Side-chain preferences of an antibody Fv modelled against an anti-sigma factor antagonist

The target, an anti-sigma factor antagonist from Alphaproteobacteria, has the sequence: MMESQTIGEMRVLSLTGRLDSINAAEMEAAIVAEIREGAVRLVLDCSGLTYVSSAGLRVFLVVAKRMREIGGRVILAGLAPSVKEVFAISGFLQILTVCETRDDAIAMYEQEAAR

The starting Fv has the sequence: VH: EVQLVESGGGLVQPGGSLKLSCAASGFTFSSYFMNWVRQAPGKGLEWVARILAKILDYDTYYADSVKDRFTISRDDSKNTAYLQMNNLKTEDTAVYYCARLPWGNPNVPAYWGQGTLVTVSS VL: QTVVTQEPSLTVSPGGTVTLTCGSSTGDVDEFYSANWVQQKPGQAPRGLIGSTNKRNSGTPARFSGSLLGGKAALTLSGVQPEDEAEYYCLLVGFEDYVFGGGTKLTVL

This is the structural model for those sequences.
Amino acid sequence: MMESQTIGEMRVLSLTGRLDSINAAEMEAAIVAEIREGAVRLVLDCSGLTYVSSAGLRVFLVVAKRMREIGGRVILAGLAPSVKEVFAISGFLQILTVCETRDDAIAMYEQEAAR
Amino acid sequence: EVQLVESGGGLVQPGGSLKLSCAASGFTFSSYFMNWVRQAPGKGLEWVARILAKILDYDTYYADSVKDRFTISRDDSKNTAYLQMNNLKTEDTAVYYCARLPWGNPNVPAYWGQGTLVTVSS
Amino acid sequence: QTVVTQEPSLTVSPGGTVTLTCGSSTGDVDEFYSANWVQQKPGQAPRGLIGSTNKRNSGTPARFSGSLLGGKAALTLSGVQPEDEAEYYCLLVGFEDYVFGGGTKLTVL
Repeated sequence: MMESQTIGEMRVLSLTGRLDSINAAEMEAAIVAEIREGAVRLVLDCSGLTYVSSAGLRVFLVVAKRMREIGGRVILAGLAPSVKEVFAISGFLQILTVCETRDDAIAMYEQEAAR
Repeated sequence: EVQLVESGGGLVQPGGSLKLSCAASGFTFSSYFMNWVRQAPGKGLEWVARILAKILDYDTYYADSVKDRFTISRDDSKNTAYLQMNNLKTEDTAVYYCARLPWGNPNVPAYWGQGTLVTVSS
Repeated sequence: QTVVTQEPSLTVSPGGTVTLTCGSSTGDVDEFYSANWVQQKPGQAPRGLIGSTNKRNSGTPARFSGSLLGGKAALTLSGVQPEDEAEYYCLLVGFEDYVFGGGTKLTVL
């Protein structure tokens, strides 16, 4: 499940439950739709995610590549320890920007804007 | 010290089957993806198959050239990866290497076994 | 299907500098790929040199360095030694892509 919120120039998407082969395509499509609406500063709040499969990991890769293509950025926040381990073992922590909380991700964007 | 030791190679006729084993030591095997890579005589390296860790449900991936004929598997309790090869063809003749390749845990060095020779000949 | 392209052969004098490149048929090699470099000497098993594009493996001499350069992965040898004569394979690893290049035969003369 995904919920959307706009904070200033940032779009914050809250992801909840499981992200697996059953729902990965629907989740990807929902996030891509937000990007097409002009979300160039994207935060994925993952604090509600309990599980991510290899199919679910692909969603984050696709989103990161799309954001780069439009000159935007995505920051992930709030990975539970078990989900963070999946990202670590898969090498995704090397290619994705991850913060501990969604407030940290928002602050990072605010610091960049003040420059 | 990381070690990977392949076994189970040999001579087989076309259409036959073999099962390769890769015994691993010196690292927490269950935390790593495992791969098979082959090298035909006088040719370059070709990736064959990958199996993910338990936390990723042991998902498997195959090169198109071996899909539906080869099956990669693992037994974490024995620190061993396997490659079941069915319906072998002469073009499957190669040295088969077990490898812990870099992706899956960044900054982890790639490690290779010494290889096991599979010859498919009538 | 993704094709990874390397120079078939290169020659360098001892003490010289050479750069091997690794390109993808699908576009630029970028931060979403891990470029890995593997050395193989005649009659030997492959040996990993560089992982994660620019991280030397334990035991890899400092004269080997990895980078991204002009949309390609690059392996630079500075101060080449005679024992560096070998075949060098690039492996491009993305989430779904595990593709070896054809290899570069490096001759040290």

Binder residues are marked HC (heavy chain) or LC (light chain) and numbered sequentially along each chain, while unmarked residues belong to the target. All structures and binding outcomes here come from computation, not experiment.

The site is mostly helical. Initially, the heavy chain covers V86, I89, S90 and F92 and hydrogen-bonds to Y51 and S54. The light chain lays aromatic rings around L61 and pairs acidic residues with R58 and R68. Each variant is made from, and compared with, the best design so far, called the baseline.

HC I55W replaces a CDR-H2 isoleucine that rests against E85, V86 and I89. The variant ranks far worse. No reliable binding mode emerges, possibly because an indole is too bulky to sit against this helix.

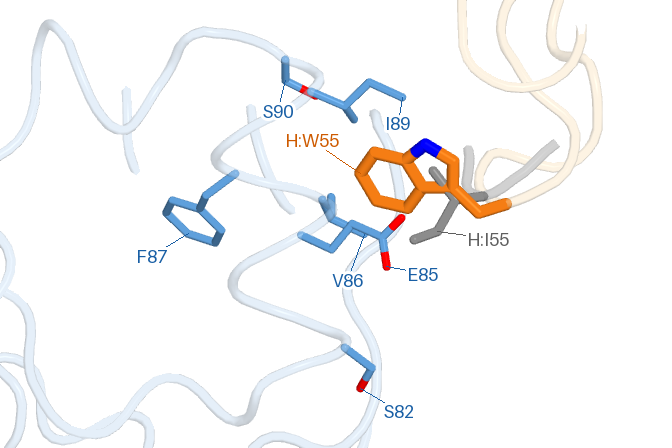
HC I55W laid onto the baseline pose near E85, V86 and I89, with the old side chain gray, the new one orange and target residues blue. The close-ups each come from a single predicted structure, whose polar contacts are dashed; the description keeps to bonds found in a majority of the models.

LC D30W exchanges a CDR-L1 aspartate that forms a salt bridge with R68. It is predicted to diminish binding sharply. The complex becomes uncertain, and either the lost charge or the added bulk could be responsible.

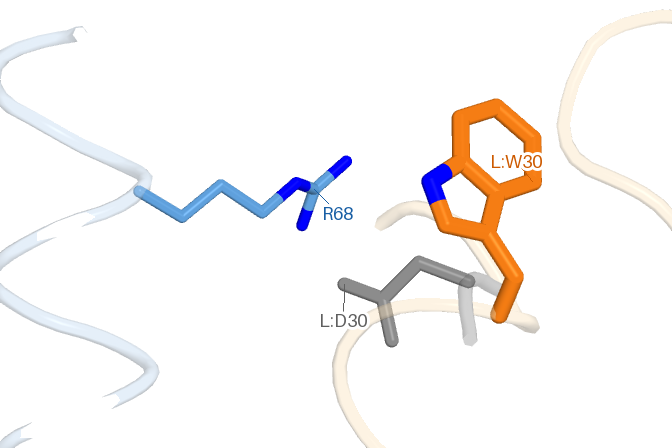
LC D30W laid onto the baseline pose beside R68.

HC F33N/LC F32Y alters two phenylalanines, the first grazing I89 and S90, the second lying against L61, A64, K65 and R68. The pair underperforms badly in silico and cannot be placed with confidence. Both mutations add polarity near nonpolar surface, but their effects cannot be separated.

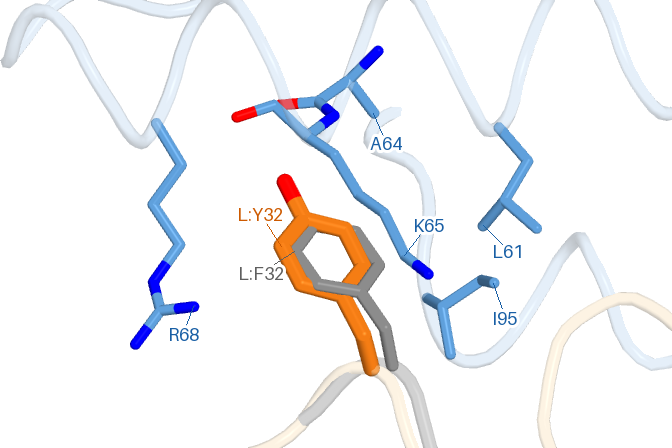
LC F32Y laid onto the baseline pose among L61, A64, K65 and R68.

HC A53G/LC E96D shortens an alanine that just reaches I89 and a glutamate salt-bridged to R58. This variant ranks worse, and its docking is uncertain. Glycine may loosen CDR-H2, or aspartate may fall short of the arginine.

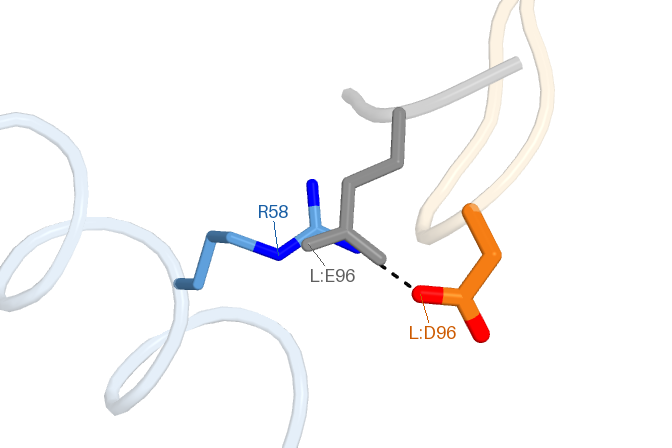
LC E96D beside R58.

HC G104Y puts a ring on a CDR-H3 glycine that only skims A88 through G91. The mutation is predicted to boost binding and enters the baseline. The tyrosine contacts G91, F92 and I95, its backbone hydrogen-bonds to that of S90, and HC F33 settles against S90. The ring probably covers hydrophobic surface that glycine leaves open.

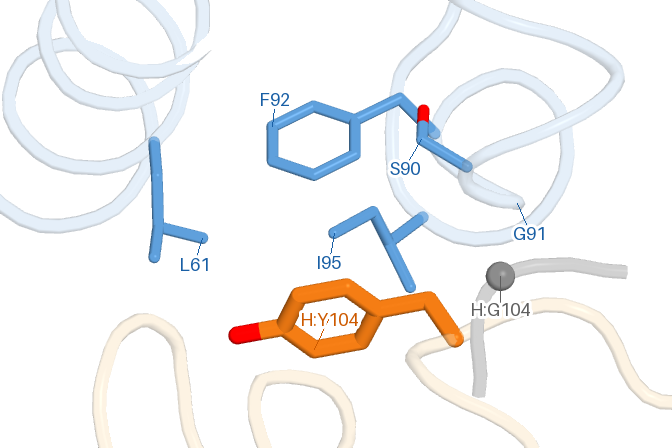
HC G104Y near S90, G91, F92 and I95, with the old binder laid onto the new pose.

HC W103Y changes the adjacent tryptophan, which touches L57, S90 and F92. The ranking is about level, so the baseline stands. Tyrosine keeps S90 and F92 but gives up L57, suggesting that this last contact matters little.

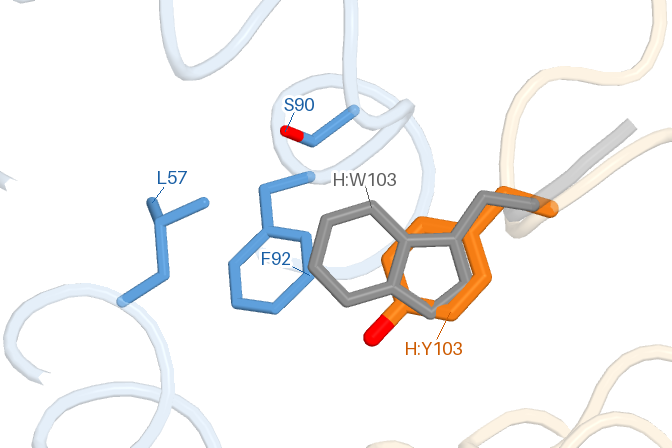
HC W103Y with L57, S90 and F92.

LC F32R substitutes arginine for the ring lying against L61, A64, K65 and R68. It ranks far worse, with no dependable model of the complex. A positive charge beside K65 and R68 is probably repelled, and arginine is a poor substitute for a nonpolar ring.

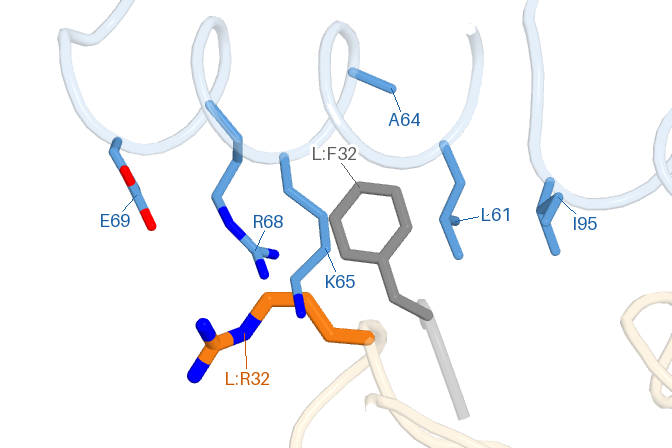
LC F32R laid onto the baseline pose near L61, A64, K65 and R68.

LC F95Y adds a hydroxyl to the CDR-L3 ring that contacts L57, R58, L61 and F92. Predicted binding is essentially unchanged, and the mutation is not kept. Tyrosine retains only R58 and L61, and the salt bridge from LC D30 to R68 disappears. The contacts do not explain why these losses are tolerated.

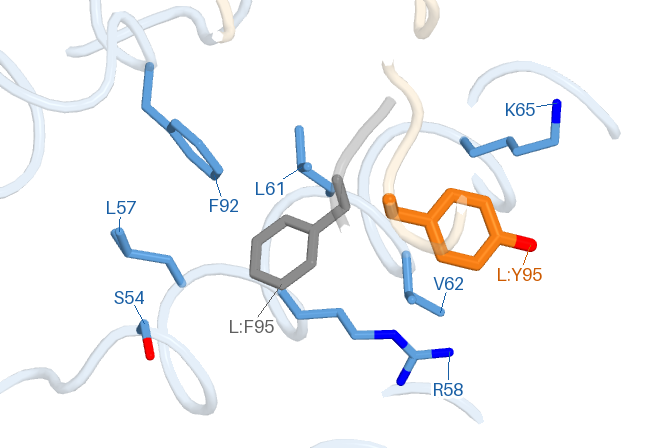
LC F95Y among L57, R58, L61 and F92.

HC Y104A truncates the tyrosine that covers G91, F92 and I95 and bonds to the S90 backbone. The variant underperforms heavily in silico and has no well-defined pose. Since alanine could in principle make the same backbone bond, the ring seems to be what is missed.

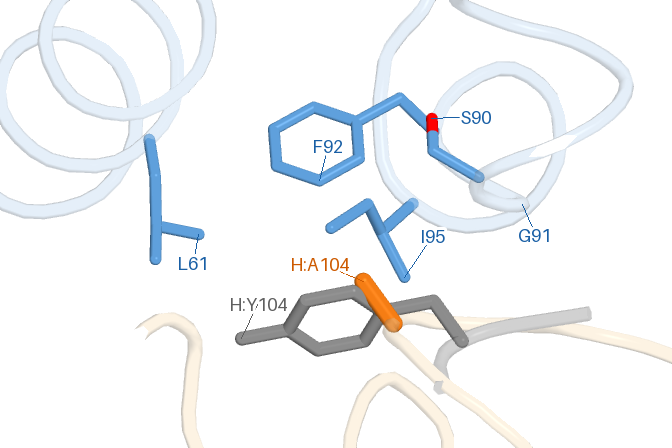
HC Y104A laid onto the baseline pose near S90, G91, F92 and I95.

HC F33L swaps the CDR-H1 phenylalanine resting on I89 and S90. It ranks alongside the baseline, which is retained. Leucine makes no persistent target contact, so the phenylalanine's contacts appear dispensable.

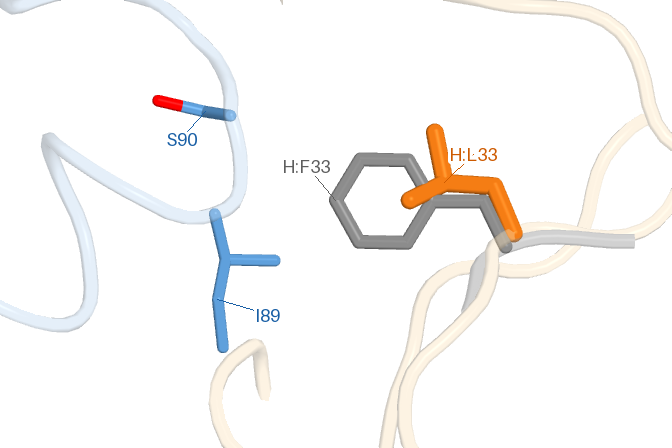
HC F33L beside I89 and S90.

HC L56F enlarges a CDR-H2 leucine that touches S54 and V86. The change is predicted to diminish binding. Phenylalanine additionally reaches L57 and I89, but HC F33 loses S90. The larger ring may shift the surrounding fit at a cost that its new contacts do not repay.

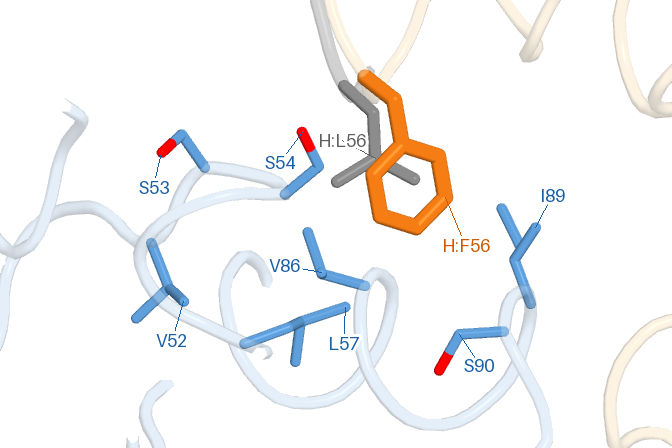
HC L56F among S54, L57, V86 and I89.

HC W103K places lysine where tryptophan meets L57, S90 and F92. It performs about equally in silico and is not carried forward. Lysine lies along I89 and S90 and hydrogen-bonds to the I89 backbone, while HC Y104 loses its bond to S90. The gains and losses may roughly cancel.

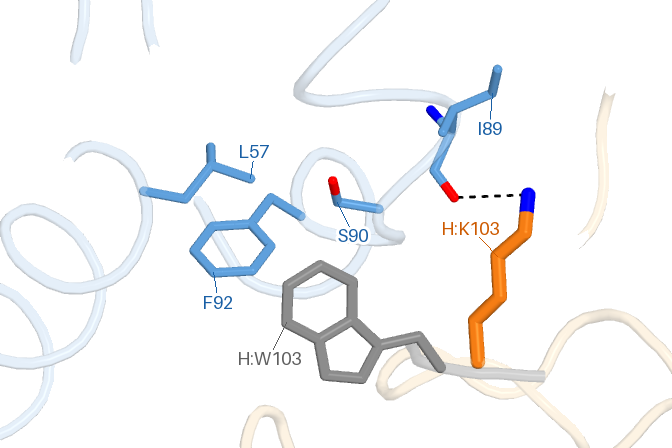
HC W103K with L57, I89, S90 and F92.

HC F33Y/N105V changes the phenylalanine on I89 and S90 together with an asparagine that hydrogen-bonds to the A88 backbone. The combination ranks worse. Tyrosine now bonds to S90, and valine leans on I89. Losing the asparagine's bond is a plausible cause, although neither mutation is tested alone.

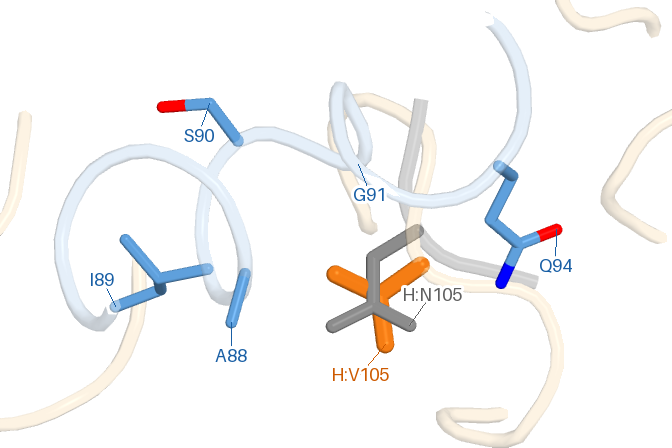
HC N105V near A88, I89, S90 and G91.

LC Y33N replaces a CDR-L1 tyrosine with no lasting target contact. The variant outperforms the baseline in silico and takes its place. Asparagine also stays off the target, but LC F32 gains I95 and LC F95 gains S54, while HC W103 loses F92. The benefit is presumably indirect, perhaps through repositioning of the light-chain rings.

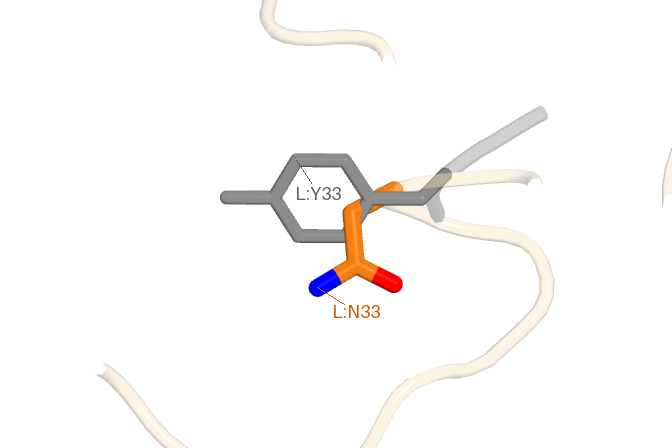
LC Y33N, with no target residue close enough to be drawn.

HC I55L moves the branch point of the side chain touching E85, V86 and I89. The ranking hardly moves, and the baseline keeps isoleucine. Leucine meets the same residues, as befits its similar size and hydrophobicity.

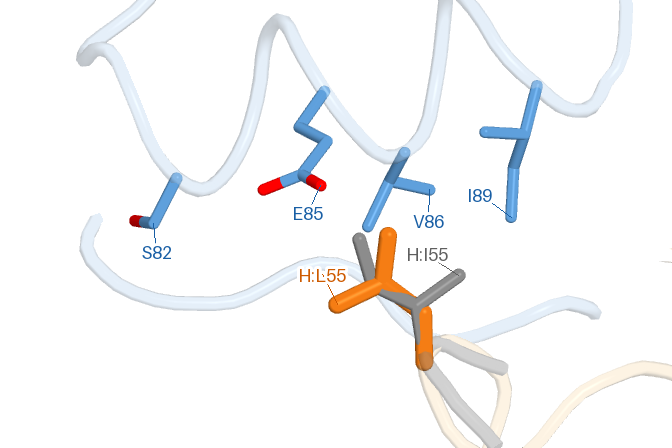
HC I55L beside E85, V86 and I89.

HC Y104G restores glycine where tyrosine now contacts L61, G91, F92 and I95 and bonds to the S90 backbone. The reversion is predicted to diminish binding greatly. Glycine holds no stable contact, which again implicates the ring.

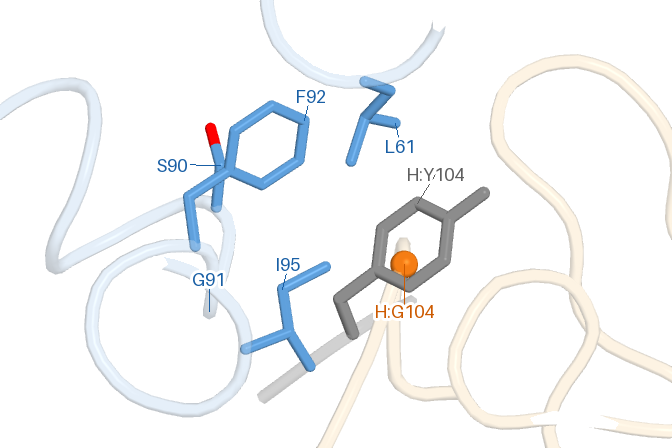
HC Y104G laid onto the baseline pose near L61, S90, G91, F92 and I95.

HC I55L/P109N changes the isoleucine on E85, V86 and I89 along with a CDR-H3 proline that makes no sustained target contact. The pair ranks better and becomes the baseline. Leucine preserves the contacts, and asparagine adds none. Because HC I55L alone is neutral, the gain seems to require HC P109N, by itself or with the leucine. The contacts do not explain it, though removing proline may let the loop relax.

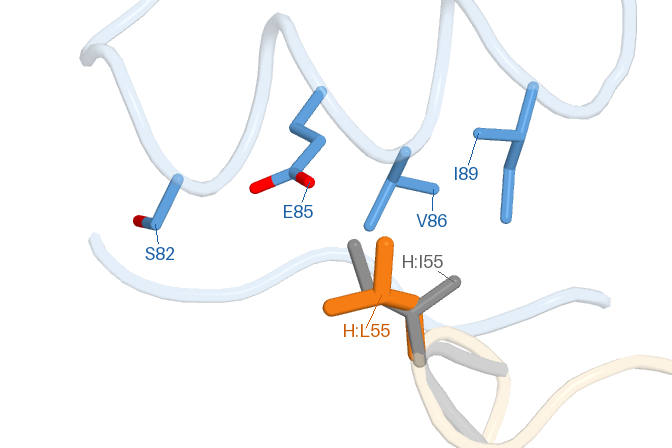
HC I55L with S82, E85, V86 and I89.

The best design overall carries HC I55L/G104Y/P109N and LC Y33N. It ranks far better than the start, and its interface is predicted with confidence.

Its sequence is: VH: EVQLVESGGGLVQPGGSLKLSCAASGFTFSSYFMNWVRQAPGKGLEWVARILAKLLDYDTYYADSVKDRFTISRDDSKNTAYLQMNNLKTEDTAVYYCARLPWYNPNVNAYWGQGTLVTVSS VL: QTVVTQEPSLTVSPGGTVTLTCGSSTGDVDEFNSANWVQQKPGQAPRGLIGSTNKRNSGTPARFSGSLLGGKAALTLSGVQPEDEAEYYCLLVGFEDYVFGGGTKLTVL

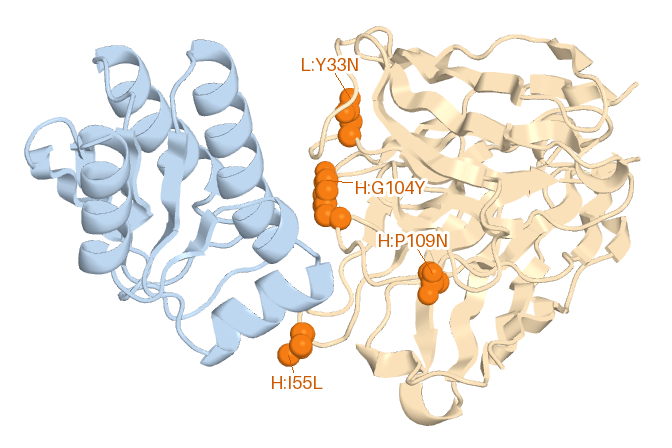
The final complex, with the target pale blue, the binder pale orange and the side chains that differ from the start as orange spheres.

The predictions most clearly favor tyrosine at HC 104, covering G91, F92 and I95, where alanine and glycine fare far worse. They also favor medium-sized aliphatic residues near V86, with isoleucine or leucine at HC 55 and leucine at HC 56, rather than larger aromatics. Around L61, they support phenylalanine at LC 32 and either phenylalanine or tyrosine at LC 95. Arginine at LC 32, beside K65 and R68, is best avoided, as is tryptophan at LC 30.

Around this core, the favored design keeps LC D30 and LC E31 facing R68, HC N105 bonded to the backbone of A88 and I89, HC D57 bonded to Y51, and HC D59 and HC Y61 bonded to S54, although the separate worth of these polar contacts is not established. HC 33 tolerates leucine, and HC 103 tyrosine or lysine. Positions without direct contact also deserve attention, since the predictions favor asparagine at LC 33 and, alongside HC L55, at HC 109.